# Side-chain swaps in an antibody Fv against a DUF2203 protein

The target is a DUF2203 family protein from Chloroflexota.

Target sequence: MQTPRFSFMEPMMKYFTVEEANALLPKLEPIMKQLLDRRARASRLAQQMGDVLSDLRSNVGGPELSTLTQDFAAIERMIYKIQAHGVVIKDVNAGLLDFLSQRNGRDVYLCWKYGEEKIEYYHELHTGFAGRQHVE

Starting Fv, numbered sequentially along its heavy (H:) and light (L:) chains: VH: EVQLVESGGGLVQPGGSLRLSCAASGFTVSLYTMHWVRQAPGKGLEWVASISGYSGRISYADSVKGRFTISADTSKNTAYLQMNSLRAEDTAVYYCARIDILTARFSLDYWGQGTLVTVSS VL: DIQMTQSPSSLSASVGDRVTITCRASQSILDYLAWYQQKPGKAPKLLIYSADSLQSGVPSRFSGSRSGTDFTLTISSLQPEDFATYYCQQSYNWPLQGFTFGQGTKVEIK

Predicted starting complex, target first:
């Protein structure tokens, strides 16, 4: 039985427990993997095409641009899939997700980086990944 | 160098039409989302329309829906705003701006200088 | 639609003063909040994205913070070139919902 974290008729602010955030990771991890894979290809192709655009301006088209636009469209869809769970995408390049949570009556983010097995860290809203602390 | 240059503004009577252009340089519009934001004289900023250069997704503010059409021409690296059935309330400076989807925060990082549209009898 | 209520609508301050501008969202927008500076006759310029992240090339005297649905732009030591109108903007759940801006805060230097 699913309990929705928010609906289209309710406030969008949702708080996660560590358990709730961890329960989402099996769904979010494959999406983040595909996002990162697509981003890496898109970044390489965009760099190549940026050089061509700087030189030629008018000779951008064909299969490389089509591939790049398909990658950006896929990245857009994956961003919205992740956001639909009420999760903050902190950094698409580093694969950082933040889950709004509460600790001792104040807001914090539970922090997950792609590649980590589970949620083990939190940080203050203003410090980001570098300021994260263990949830224990 | 990223630049956005709007053109096509002018004086038009109510019920008239105008087409605005936003010529981009230093990036390809097909890899960004392009936006129109307007500012009535002495007033604040109002988002008008958006188009995704890579997915073709379009959205409009309720105040212009059915009257304005946003589009992009990748061969000219230019976004457009076709404005029909113009009203006095549409009088504003119209800015174009872009968003880099890879930032995931959807901030308007570069803006053009704006073009003035005046709707008056 | 998500409404952004900005306060104050205007303020006057002296060079060197600490200036604080507040923006309140009508619902949660997480940290999908940007701050823009607009000088007379010019286009807006991005200052802060993600509620508290400083855009490249923006002086460090500008900072942003968030508490729930309340967002604050702070200028720690006002300079003459900071005379401008400041706008907050939400981008939460775009493109499913459109952007909205606060009505602006005009900062005048005494």
């Amino acid at each position: 039985m699913q309990t929705p974290r928010f609906s289209f008729m309710e406030p969008m602010m949702k708080y996660f427990t560590v358990e709730e955030a961890n329960a989402l990771l099996p769904k979010l991890e494959p999406i983040m993997k595909q996002l990162l894979d697509r981003r890496a290809r898109a970044s390489r192709l965009a760099q190549q095409m940026g050089d061509v655009l700087s030189d030629l301006r008018s000779n951008v088209g064909g299969p490389e641009l089509s591939t790049l636009t398909q990658d950006f469209a896929a990245i857009e869809r994956m961003i919205y899939k992740i956001q639909a769970h009420g999760v903050v995408i902190k950094d698409v390049n580093a694969g950082l997700l933040d889950f709004l949570s509460q600790r001792n009556g104040r807001d914090v983010y539970l922090c997950w980086k792609y590649g980590e097995e589970k949620i083990e860290y939190y940080h203050e809203l203003h410090t980001g990944f570098a300021g994260r602390q263990h949830v224990e | 160098e990223v630049q956005l240059v709007e053109s096509g503004g002018g004086l038009v009577q109510p019920g008239g039409s105008l087409r605005l252009s936003c010529a981009a340089s230093g990036f390809t519009v097909s890899l960004y989302t392009m936006h129109w934001v307007r500012q009535a004289p002495g007033k604040g900023l109002e988002w008008v329309a958006s188009i995704s250069g890579y997915s073709g997704r379009i959205s409009y503010a309720d105040s212009v829906k059915g009257r304005f059409t946003i589009s992009a021409d990748t061969s000219k690296n230019t976004a457009y705003l076709q404005m029909n059935s113009l009203r006095a309330e549409d009088t504003a400076v119209y800015y174009c701006a872009r968003i880099d989807i890879l930032t995931a925060r959807f901030s308007l990082d570069y803006w053009g200088q704006g073009t003035l549209v005046t709707v008056s009898s | 639609d998500i409404q952004m209520t900005q306060s104050p609508s205007s303020l006057s301050a002296s060079v060197g003063d600490r200036v604080t501008i507040t923006c309140r969202a009508s619902q949660s927008i997480l940290d999908y909040l940007a701050w823009y500076q607009q000088k007379p006759g010019k286009a807006p310029k991005l200052l802060i994205y993600s509620a508290d992240s400083l855009q490249s090339g923006v002086p460090s005297r500008f900072s942003g913070s968030r508490s729930g649905t309340d967002f604050t732009l702070t200028i720690s030591s006002l300079q003459p070139e900071d005379f401008a109108t400041y706008y907050c903007q939400q981008s939460y759940n775009w493109p499913l919902q459109g952007f909205t801006f606060g009505q602006g805060t005009k900062v005048e230097i005494k």

All structures and binding effects here are model predictions, not experimental findings.

## The binding loops and the target's helices

The first variant has proline in place of both H:Arg105 (CDR-H3) and L:Trp94 (CDR-L3), and is predicted to bind far worse. The arginine makes no lasting contact, and the tryptophan only grazes target Tyr80. The variant cannot be placed reliably on the target, so its contacts are unknown. Proline restricts the backbone and may distort either loop. The starting Fv remains the working design.

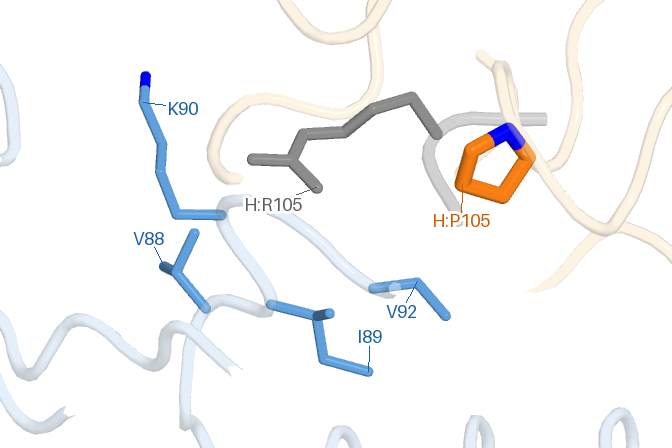
Proline in place of H:Arg105 near target Val88, Ile89 and Lys90, with the old side chain gray, the new one orange and target residues blue. Throughout, dashed lines are the polar contacts of just the one model drawn; the text counts only contacts that most of the models share.

Valine in place of H:Leu31 (CDR-H1), with tyrosine in place of H:Arg57 (CDR-H2), is predicted to destabilize the complex greatly, and both are dropped. The leucine nestles against target Leu65, Leu68, Thr69 and Phe72, while the arginine forms a salt bridge with target Glu76. No trustworthy binding geometry emerges after the swaps. Valine may be too short for that patch, and tyrosine lacks the positive charge, but their effects cannot be separated.

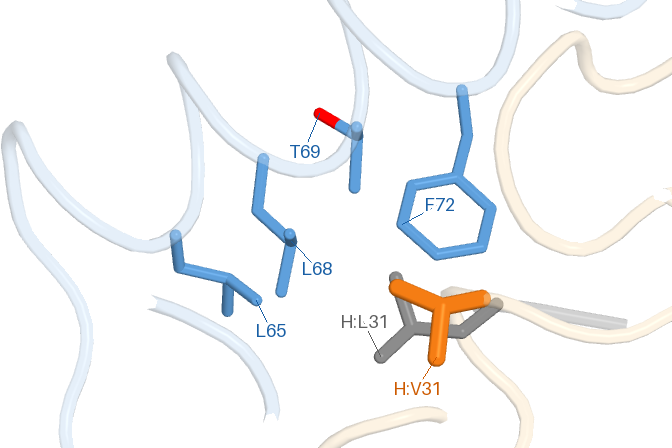
Valine in place of H:Leu31, with target Leu65, Leu68, Thr69 and Phe72.

With phenylalanine in place of L:Trp94 and tyrosine in place of L:Pro95, both in CDR-L3, the Fv is predicted to bind better. Position 94 loses its faint touch on target Tyr80, while L:Tyr95 rests against that residue as the proline does. Elsewhere, H:Ile101 loses contact with target Phe72. Aromatic packing or a freer loop could account for the gain, though neither swap is tested alone. Both enter the working design.

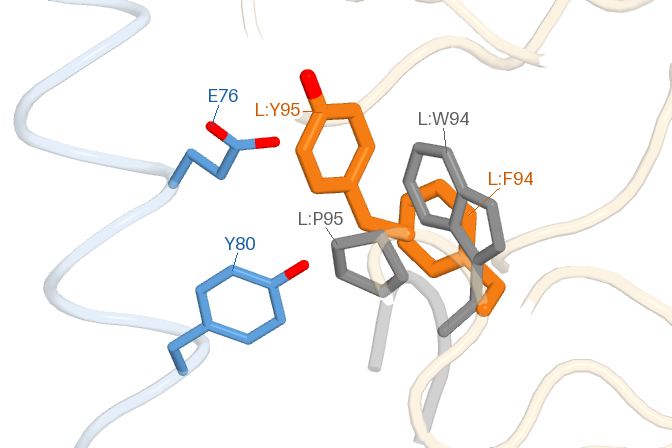
Tyrosine in place of L:Pro95 and phenylalanine in place of L:Trp94, with target Glu76 and Tyr80.

Next come valine in place of H:Thr28 (CDR-H1) and arginine in place of the new L:Phe94, together predicted to stabilize the complex. Valine keeps threonine's contact with target Leu53 and adds target Met49, plausibly because a methyl suits these nonpolar neighbors better than a hydroxyl. Arginine lies against target Tyr80, which the phenylalanine does not hold.

The Fv also shifts. The H:Gly26 backbone gains a hydrogen bond to target Ser54, H:Leu31 reaches target Ala46 and H:Ile101 regains target Phe72, while H:Ser55 loses its hydrogen bond to target Glu76. Either swap could drive the improvement, and both are kept.

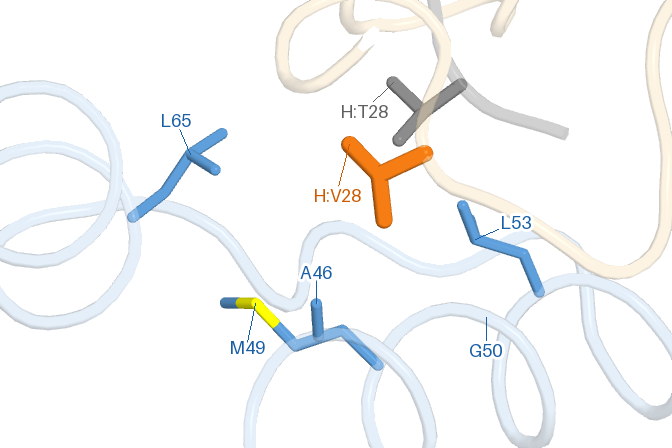
Valine in place of H:Thr28, with target Ala46, Met49, Leu53 and Leu65.

## The light chain and the target's N-terminal segment

Leucine in place of L:Ile29 (CDR-L1) and valine in place of L:Tyr92 (CDR-L3) leave predicted binding about the same. Neither original residue holds the target steadily in this working design. The leucine stays out of contact, the valine just brushes target Met9, and nearby L:Leu30 picks up target Met13. These additions seem too marginal to matter, and neither swap is kept.

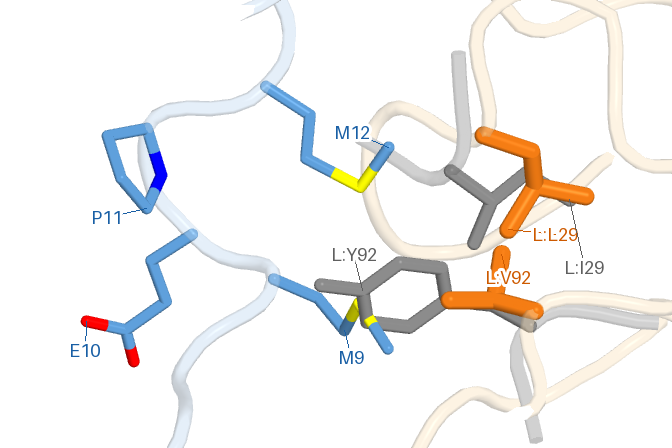
Valine in place of L:Tyr92 and leucine in place of L:Ile29, with target Met9 through Met12.

A variant with proline in place of L:Ser28 (CDR-L1) and glutamate in place of L:Asp52 (CDR-L2) is predicted to bind about as well as the working design. Proline settles against target Met12 and Met13, which serine only skims. However, aspartate's salt bridge to target Lys90 disappears, leaving the longer glutamate faintly touching target Leu125 and His126, and H:Leu102 loses its packing with target Arg39. Gains and losses may cancel, and the pair is set aside.

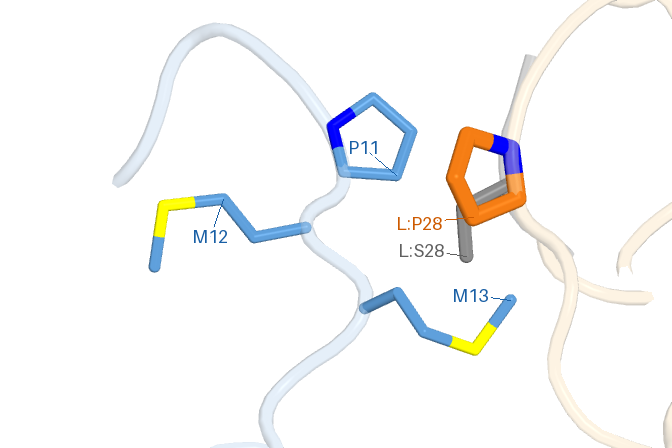
Proline in place of L:Ser28, with target Pro11, Met12 and Met13.

Leucine in place of L:Tyr92, on its own, is predicted neither to stabilize nor to destabilize the complex. It adds a nonpolar contact with target Met12 where tyrosine has no steady partner, suggesting that extra packing on this target loop is worth little. Tyrosine stays.

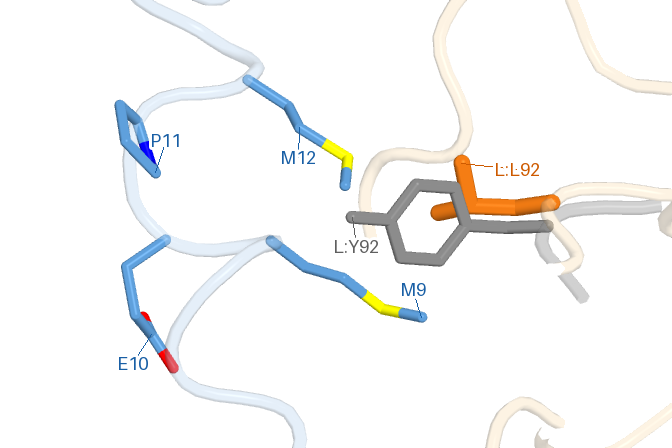
Leucine in place of L:Tyr92, with target Met9 through Met12.

## The heavy chain around target Phe72 and Glu76

Given tyrosine in place of H:Leu31 and tryptophan in place of H:Tyr54 (CDR-H2), the Fv is predicted to bind much worse. Position 31 keeps target Leu65, Leu68 and Phe72 but loses Ala46. Position 54 keeps target Phe72, Ala73 and Glu76, including the hydrogen bond to the glutamate, but loses Thr69.

Other contacts also go: H:Gly26 with target Ser54, H:Val28 with target Met49, and H:Leu102 with target Ser43. One or both larger side chains may keep the heavy chain from seating closely on the helices. Both swaps are discarded.

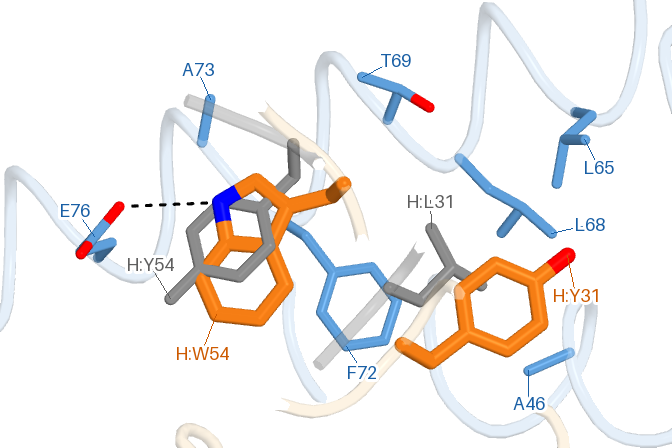
Tyrosine in place of H:Leu31 and tryptophan in place of H:Tyr54, with target Ala46, Leu65, Thr69, Phe72 and Glu76.

Aspartate in place of H:Ile99, near the start of CDR-H3, is predicted to stabilize the complex. Neither side chain makes a persistent target contact, so the effect is probably indirect, perhaps through loop shape. H:Arg57 now lies against target Phe8 and recovers its salt bridge to target Glu76, which has lapsed since the starting design. H:Ser55 also regains its hydrogen bond to that glutamate.

In exchange, H:Tyr54 loses its own hydrogen bond to target Glu76, and target Tyr80 loses packing from H:Phe106 and a hydrogen bond from the L:Tyr95 backbone. Restored charge pairing may outweigh these losses. H:Asp99 joins the working design.

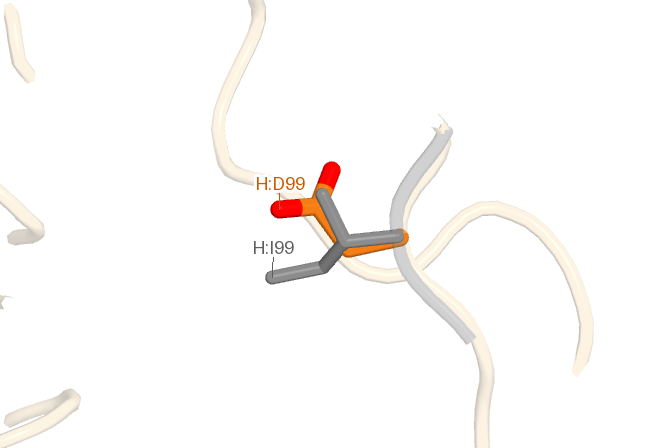
Aspartate in place of H:Ile99, with no target residue close enough to draw.

Predicted binding holds steady with alanine in place of H:Ser52 in CDR-H2. Both residues only graze target Glu76, so this hydroxyl appears to contribute little. The swap is not adopted.

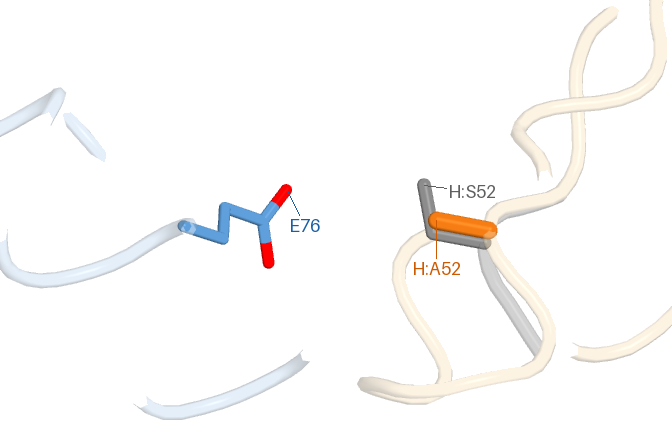
Alanine in place of H:Ser52, with target Glu76.

In the same loop, serine in place of H:Gly56 makes no appreciable difference to predicted stability. Neither residue engages the target, and the loop seems simply to tolerate a small side chain. Glycine stays.

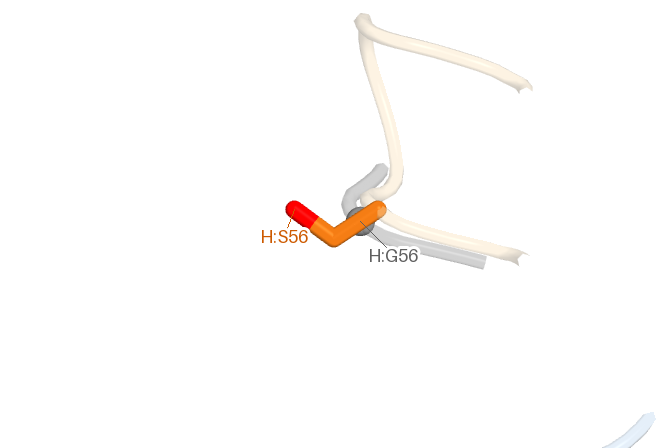
Serine in place of H:Gly56, with no target residue near enough to show.

The variant with lysine in place of H:Arg57 and isoleucine in place of H:Phe106 (CDR-H3) is predicted to bind worse. Arginine hydrogen-bonds to the backbone of target Phe6, leans on Phe8 and pairs with Glu76, whereas lysine meets only target Thr3. Isoleucine loses phenylalanine's contact with target Ile79.

Hydrogen bonds appear from H:Tyr54, H:Ala104 and H:Arg105 to target Glu76, Gln83 and Ile89, respectively. Meanwhile, L:Tyr92 and L:Arg94 lose theirs to target Pro11 and Gln83, and L:Leu30 leaves target Met13. Lysine's amine may be unable to mimic arginine's broad guanidinium group, though the missing aromatic ring could matter as much. Neither swap is kept.

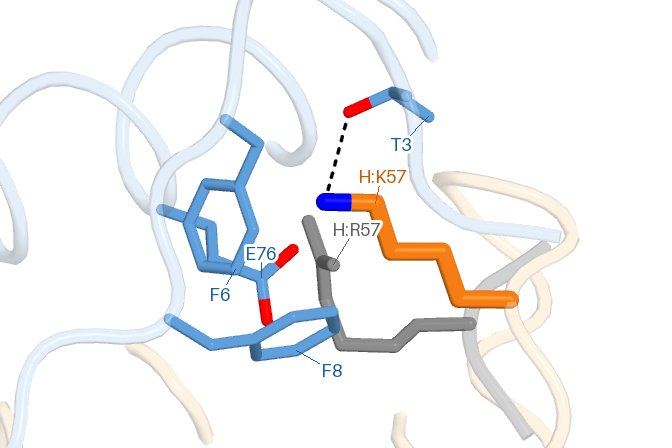
Lysine in place of H:Arg57, with target Thr3, Phe6, Phe8 and Glu76.

## The rim of the interface

With leucine in place of H:Ser59, at the end of CDR-H2, the Fv is predicted to bind much as before. Neither residue has a steady target partner. L:Tyr95 gains a hydrogen bond to target Glu76 without evident benefit, and the working design keeps serine.

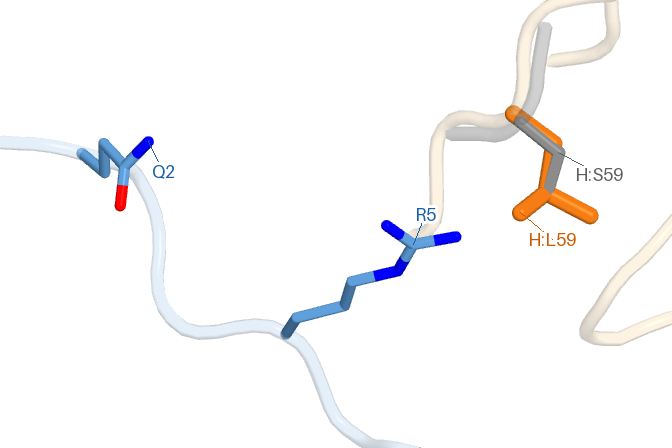
Leucine in place of H:Ser59, with target Gln2 and Arg5.

Arginine in place of L:Tyr92 leaves predicted stability essentially unchanged. In the current working design, tyrosine lies against target Glu10 and Pro11 and hydrogen-bonds to the backbone of the latter. Arginine retains that bond and the glutamate contact but forms no salt bridge, which may be why its charge adds nothing. It is not carried forward.

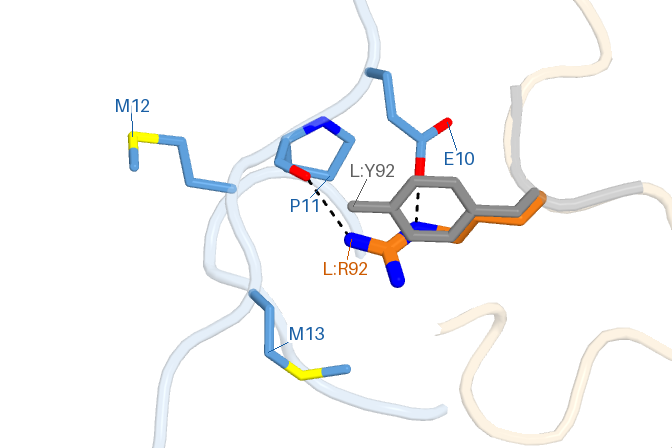
Arginine in place of L:Tyr92, with target Glu10 through Met13.

For aspartate in place of H:Gly26 in CDR-H1, predicted binding is about level. Glycine only skims target Gly50 and Ser54, while aspartate hydrogen-bonds to that serine. A peripheral bond like this may merely replace one to water, and glycine is retained.

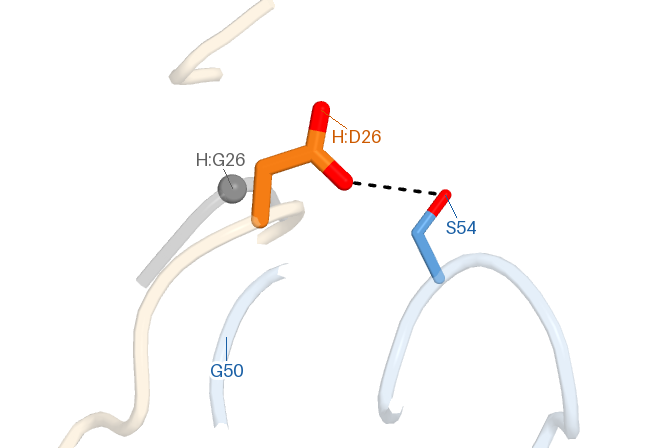
Aspartate in place of H:Gly26, with target Gly50 and Ser54.

## The whole interface

The best design carries H:Val28, H:Asp99, L:Arg94 and L:Tyr95. It is predicted to bind far better than the starting Fv, and its interface is modelled with confidence.

Final sequence: VH: EVQLVESGGGLVQPGGSLRLSCAASGFVVSLYTMHWVRQAPGKGLEWVASISGYSGRISYADSVKGRFTISADTSKNTAYLQMNSLRAEDTAVYYCARDDILTARFSLDYWGQGTLVTVSS VL: DIQMTQSPSSLSASVGDRVTITCRASQSILDYLAWYQQKPGKAPKLLIYSADSLQSGVPSRFSGSRSGTDFTLTISSLQPEDFATYYCQQSYNRYLQGFTFGQGTKVEIK

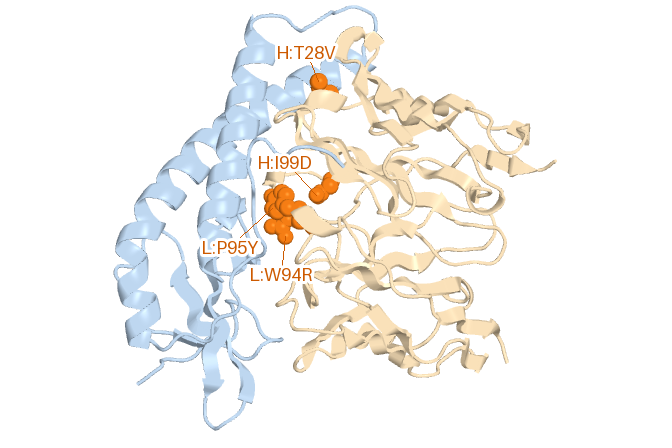
The final complex, with the target pale blue, the binder pale orange and side chains that differ from the start as orange spheres.

The predictions favor close nonpolar packing on the target's helices. H:Leu31, H:Tyr54, H:Ile101 and H:Leu102 surround target Phe72, H:Val28 meets target Met49 and Leu65, and H:Phe106 covers target Ile79. Beside this patch they favor polar partners: H:Arg57 and H:Ser55 for target Glu76, and L:Tyr32 and L:Arg94 for target Gln83. The aromatic L:Tyr95 ends up against target Phe8. Of the retained swaps, only aspartate at H:99 is shown to help alone, and it does so without steady target contact.

The models disfavor the paired prolines in the CDR3 loops, enlarging H:31 and H:54 together, and replacing H:Arg57 while shrinking H:Leu31 or H:Phe106. Extra contacts at the rim or along the target's Met9 to Met13 loop bring little predicted gain.